Side-chain swaps in a minibinder against FliK

The target was the flagellar hook-length control protein FliK from Bacillus cereus, possibly a single domain of it: MGGNVTFNTNGPIIGTALTHITGTGNIIINTIGTYVAEFQLVATRENQFSFALNGTPIPGGRFGTGSPHSINQGTVAFTVTAVPSTLTLINNISSAGTITLSNNDGGSLTSVSASISIFQVG

The starting design was a 69-residue minibinder: DNFLFIYPGPMPLEEQMSRSLGLVRLVFGLSDEQMARVYRRYREVLKEESDPSSIMKRLLAFVRRMKAQ

Backbone model:
Amino acid sequence: MGGNVTFNTNGPIIGTALTHITGTGNIIINTIGTYVAEFQLVATRENQFSFALNGTPIPGGRFGTGSPHSINQGTVAFTVTAVPSTLTLINNISSAGTITLSNNDGGSLTSVSASISIFQVG
Amino acid sequence: DNFLFIYPGPMPLEEQMSRSLGLVRLVFGLSDEQMARVYRRYREVLKEESDPSSIMKRLLAFVRRMKAQ
Repeated sequence: MGGNVTFNTNGPIIGTALTHITGTGNIIINTIGTYVAEFQLVATRENQFSFALNGTPIPGGRFGTGSPHSINQGTVAFTVTAVPSTLTLINNISSAGTITLSNNDGGSLTSVSASISIFQVG
Repeated sequence: DNFLFIYPGPMPLEEQMSRSLGLVRLVFGLSDEQMARVYRRYREVLKEESDPSSIMKRLLAFVRRMKAQ
């Protein structure tokens, strides 16, 4: 069982279809339509993550890396047919168990450990 | 347009914009030349805007005009 990845900071947000309260792992989708979402993350252990819509993993939205301290990245398209809906990025039962994000790989300065981008395409 | 970009900690404006525009490039199928035009527009927009959402909104409008030609 995986936990949700949480995000403390909002970057650009355009329109009213997508909202996020900082500190949470919940992206609220308020408009029916078709969306593309992308994540990137770096963790201290090998891992498997998936986008989930209303708690259900999105088909084609599960991505993994077999290496510690490596990028895991994925892009998925999905359709929202009822609103509000909640999008999350979940630990998809990674073999290593609980996954800790890493923000200091390769150097002494803090680096970005994760991000999500979402755009409504239809 | 409806767009969202989120991350866990502080991120410089330049990185916020480059990561956000990465998805825009993918969605609109932008060429390297088109992306160069977008970045030139971004530098002009920076003279008037400092808010990431406002900047991104203007850049998306530019992308849509460019693709409509």

All structures were predicted, and each change in binding was judged by calculation rather than by experiment.

The binder's first strand, N2 to P8, lay between two stretches of the target, forming backbone hydrogen bonds with residues from N8 to I14 on one side and with I116, I118 and Q120 on the other. Side chains alternate along a strand, so binder L4 and I6 faced the patch around target I27, while binder F3 and F5 met target P12. The binder's first helix covered target S117 to F119 and V121, and its third helix rested against target P12, I14 and F119.

1. Swapping L to Q at position 4 lowered the predicted affinity. In the binder's strand, leucine had nestled among target I13, L18, T19 and I27. Glutamine kept the backbone hydrogen bond to target I118, but of that group it reached only L18. A polar amide was probably a poor match for this largely hydrophobic patch.

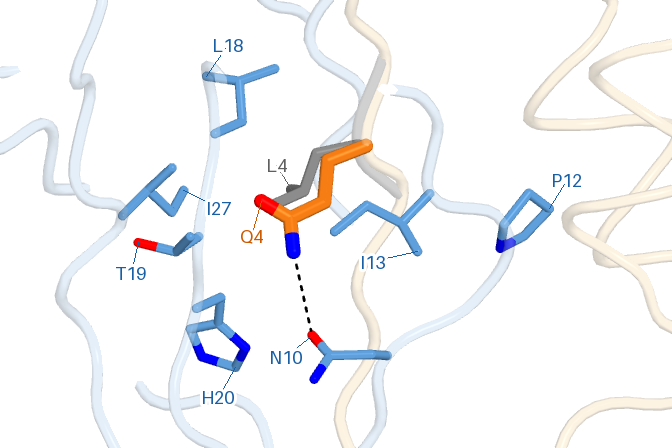
L to Q at position 4, with the old side chain in gray, the new one in orange, and target residues including I13, L18 and I27 in blue. These views use one predicted model apiece and draw its polar contacts as dashes; a bond that most other predictions lack is treated as absent in the text.

2. With I to L at position 6, the variant ranked about the same, and the swap was not kept. Leucine retained contact with target F7, N10, H20 and I27, and still bonded to the backbone of I116 without packing against it. Nearby, binder Y7 lost its backbone bond to target N8. The site seemed to tolerate a differently branched hydrocarbon of equal size.

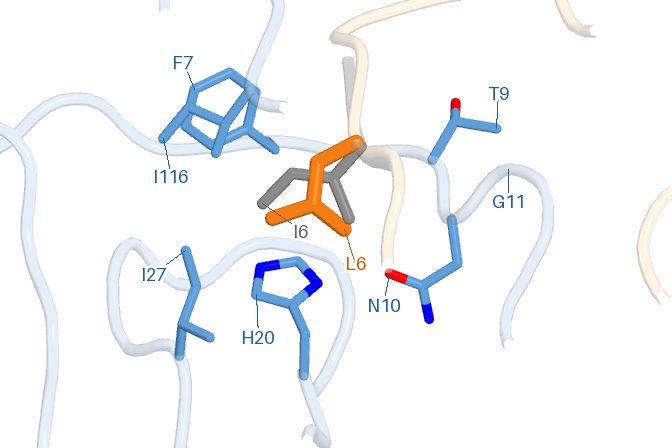
I to L at position 6, among target F7, N10, H20, I27 and I116.

3. The calculation strongly disfavored Q to F at position 16. This glutamine in the first helix had only grazed target G11 and P12. With phenylalanine, the binder could not be placed reliably, so there were no new contacts to interpret. A rigid ring may have been hard to accommodate there.

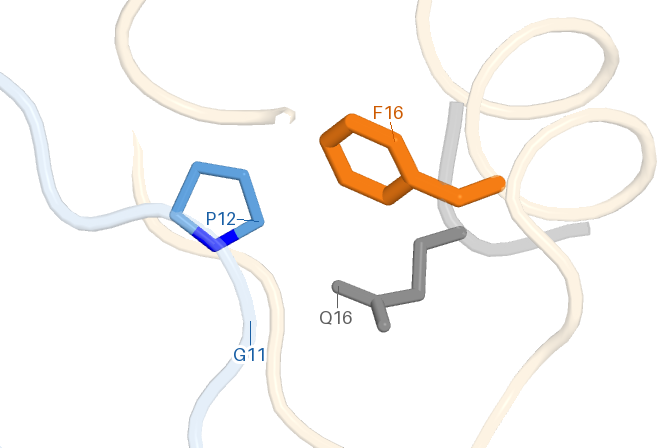
Q to F at position 16, near target G11 and P12.

4. Changing D to A at position 1 gave a variant that ranked worse. The binder's terminal aspartate had brushed target I14, G15 and F119, and alanine no longer reached F119. Farther along, binder P8 lost its hydrogen bond to target N8, while binder V27 gained contact with target V36. These scattered changes did not clearly explain the result.

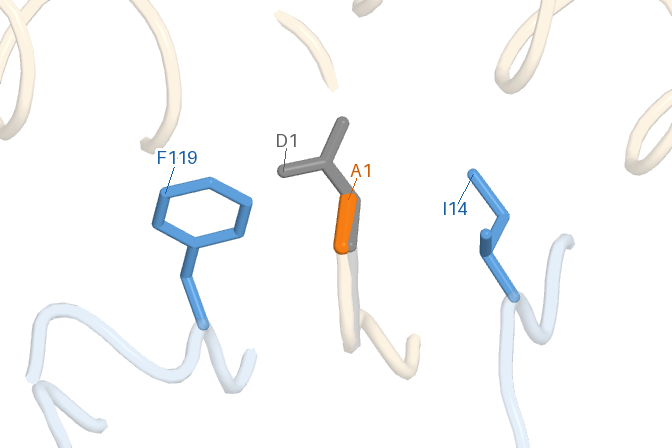
D to A at position 1, beside target I14 and F119.

5. The variant with L to A at position 23 was expected to be a weaker binder. From the first helix, leucine had lain across target S117, I118 and F119, whereas alanine only just reached S117. Its methyl group was probably too short to cover that strand.

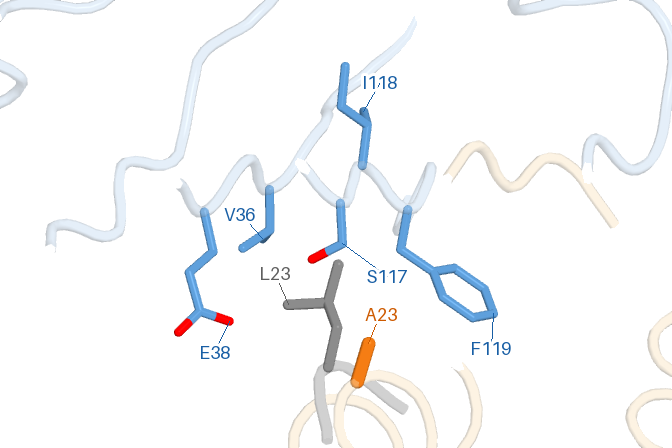
L to A at position 23, facing target S117, I118 and F119.

6. Predicted affinity was far lower after V to W at position 27. Tryptophan, also in the first helix, kept valine's contacts with target F119 and V121, and both it and binder L23 now touched target V36. Added contact does not account for a loss, though the bulky indole may have strained the fit of the helix.

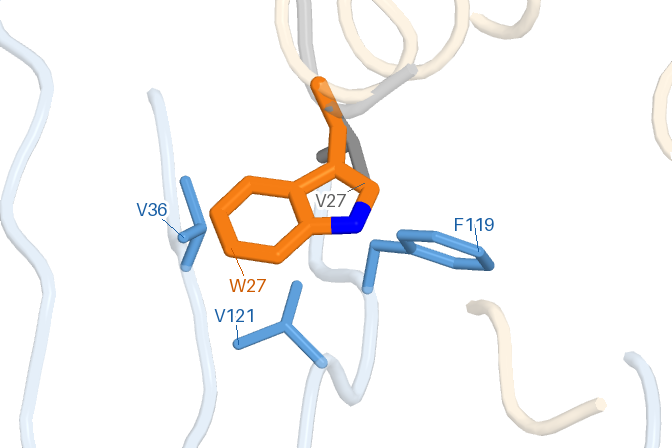
V to W at position 27, with target V36, F119 and V121.

7. The swap of L to N at position 4 ranked far worse. No dependable model of the complex emerged for comparison with leucine's contacts at target I13, L18, T19 and I27. As with glutamine, the likely cost was burying an amide among nonpolar side chains that could not replace its hydrogen bonds to water.

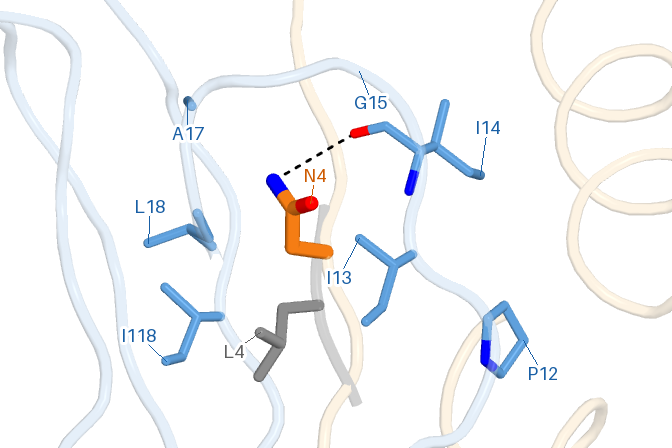
L to N at position 4, near target I13, L18 and I118.

8. Changing L to T at position 4 was disfavored by the calculation. Threonine held the backbone pairing and touched target L18 and I118, but gave up I13, T19 and I27. Although threonine generally suits strands, it appeared too short and too polar to fill this site.

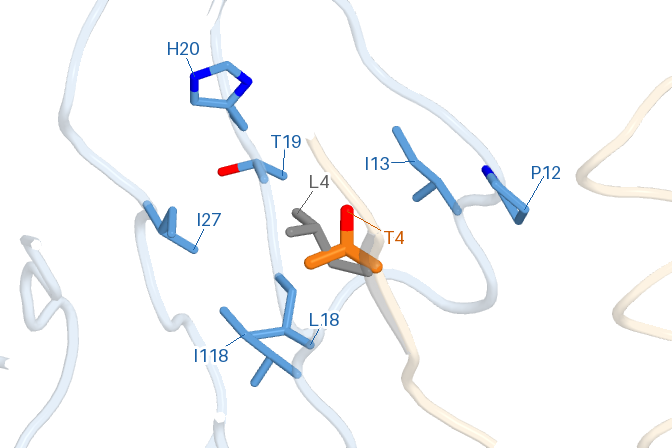
L to T at position 4, among target I13, L18, I27 and I118.

9. With S to E at position 53, predicted affinity was higher, and this became the best design so far. Serine in the third helix had hydrogen-bonded to the backbone of target I13, whereas glutamate lay against P12 and I13. In the strand, binder F3 gained contact with target S117, and binder L4 with target I118. No salt bridge appeared, so the benefit may have come from reach more than charge.

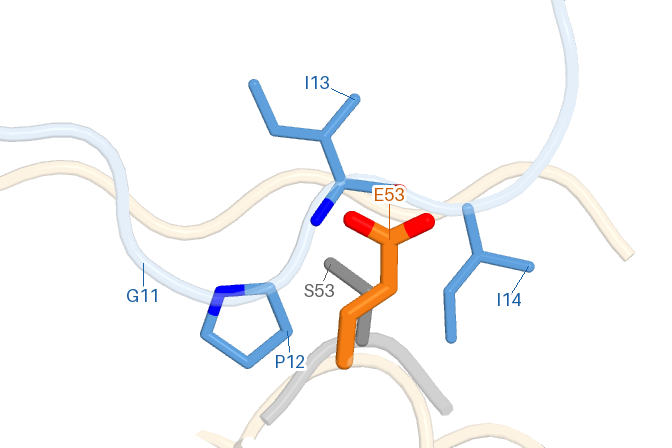
S to E at position 53, beside target P12 and I13.

10. Made on the design carrying E53, the swap of Y to L at position 7 ranked far worse. Leucine preserved the strand's backbone bonds to target N8 and T9 and its contact with T9, but lost S115. Binder F3 also lost target S117. New hydrogen bonds elsewhere did not compensate, suggesting that tyrosine's long, flat side chain mattered.

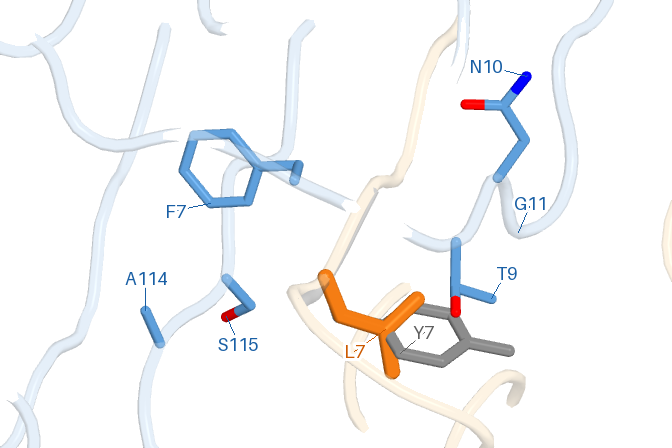
Y to L at position 7, with target T9 and S115.

11. The calculation favored P to A at position 8, which joined E53 in the best design so far. At the strand's end, proline had touched target A114 and hydrogen-bonded through its backbone to target N8. Alanine instead paired with the backbone of target S113 and A114. Binder G9 took up a bond to target N8, and binder P10 met target T110 and S111. Proline lacks a backbone NH, so supplying one probably let the strand pairing extend.

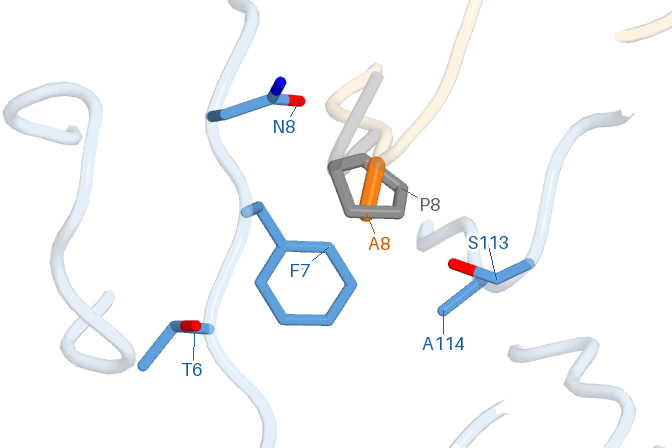
P to A at position 8, near target N8, S113 and A114.

12. A much weaker binder was expected from N to I at position 2. Asparagine, at the start of the strand, had hydrogen-bonded to target Q120 and to the backbone of T16 and A17. Isoleucine kept the backbone pairing and leaned on target A17, L18 and Q120, but nonpolar contact apparently could not replace the amide's bonds.

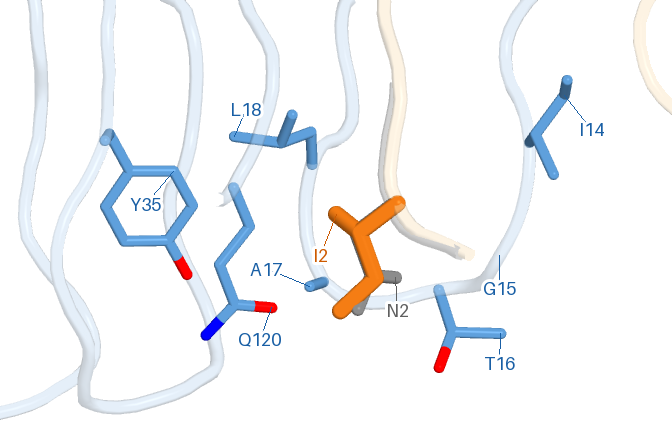
N to I at position 2, with target T16, A17, L18 and Q120.

13. Swapping L to Y at position 4 sharply lowered the predicted affinity. Tyrosine still touched target I13 and L18 and added a hydrogen bond to the L18 backbone, but its side chain lost I27 and I118. Binder E53 also lost target P12. Taken with the earlier swaps here, this suggested a need for leucine's shape as well as its hydrophobicity.

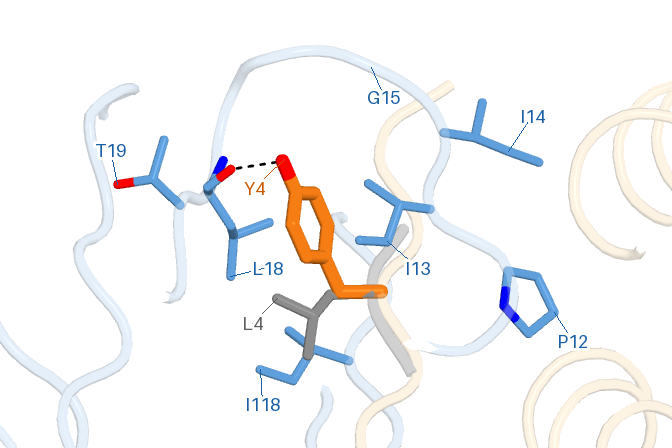
L to Y at position 4, among target I13, L18 and I118.

14. The variant with S to D at position 20 ranked far worse than the best design so far. Serine in the first helix had only skimmed target P12, while aspartate sat against G11 and P12. Contacts shifted widely, and the losses included binder F3 with target P12 and binder M11 with target V112. A larger, charged group in this spot may have nudged the binder out of position.

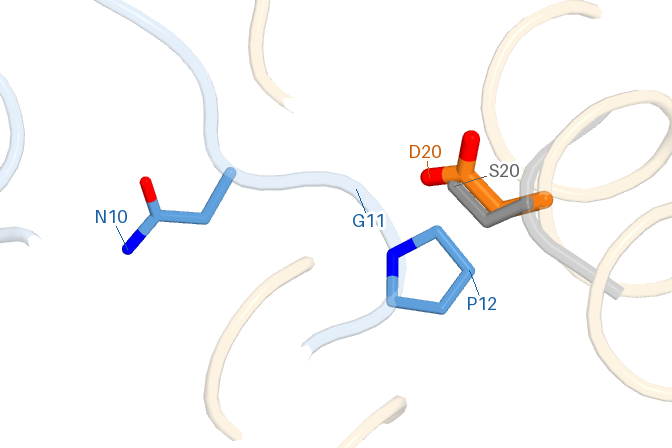
S to D at position 20, near target G11 and P12, with the old binder laid onto the new pose.

15. Changing F to M at position 3 was strongly disfavored by the calculation. From the strand, phenylalanine had spanned target P12, I14, S117 and F119, but methionine reached only I14 and F119. Binder L4 and L23 also stopped packing against target I118. The flexible chain seemed less able than the ring to bridge the two target stretches.

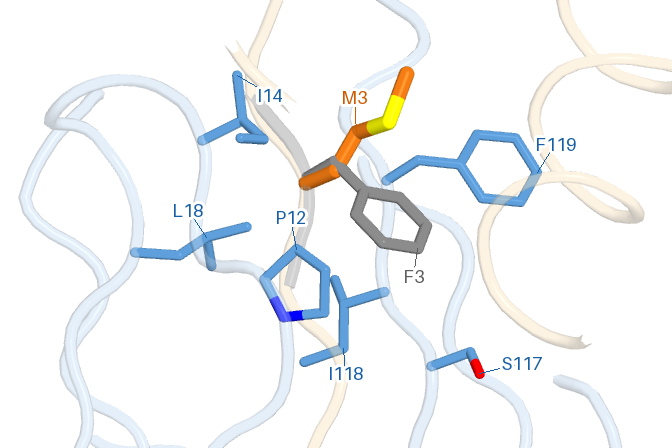
F to M at position 3, with target P12, I14, S117 and F119.

16. Predicted affinity was much lower with F to Y at position 5. Tyrosine kept the strand's backbone bonds and the same contacts with target P12, S115, I116 and S117, although binder R19 lost a hydrogen bond to target S115. That hardly explained so large a drop, and burying the added hydroxyl may have carried its own cost.

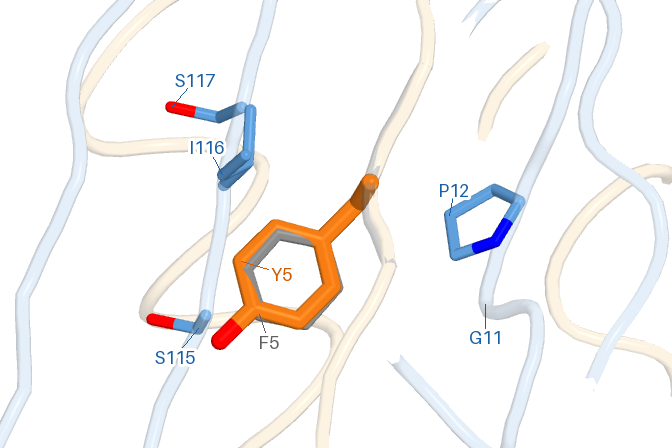
F to Y at position 5, against target P12, S115, I116 and S117.

The best design overall combined S to E at position 53 with P to A at position 8. It ranked far better than the start, and its interface was predicted with confidence.

Final sequence: DNFLFIYAGPMPLEEQMSRSLGLVRLVFGLSDEQMARVYRRYREVLKEESDPESIMKRLLAFVRRMKAQ

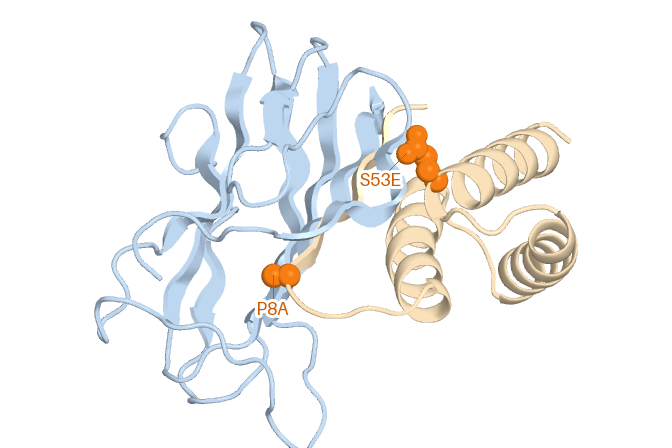
The whole final complex, with the target in pale blue, the binder in pale orange, and the changed side chains A8 and E53 as orange spheres.

Against this target, the predictions favored a binder strand that paired with the target's backbone on both sides and ended in a residue able to donate a backbone hydrogen bond, such as A8. Along that strand, they preferred a hydrogen-bonding amide at position 2, phenylalanine at 3 and 5, leucine at 4 and tyrosine at 7, with either isoleucine or leucine at 6. In the binder's helices, they favored leucine's length at 23, a compact valine at 27, and glutamate at 53, where it reached target P12 and I13.

The calculations argued against polar or aromatic replacements at binder position 4, an added hydroxyl at 5, large rings at 16 and 27, aspartate at 20, and trimming D1 or L23 to alanine. Several disfavored variants gained contacts, so touching more of the target was not enough to raise predicted affinity.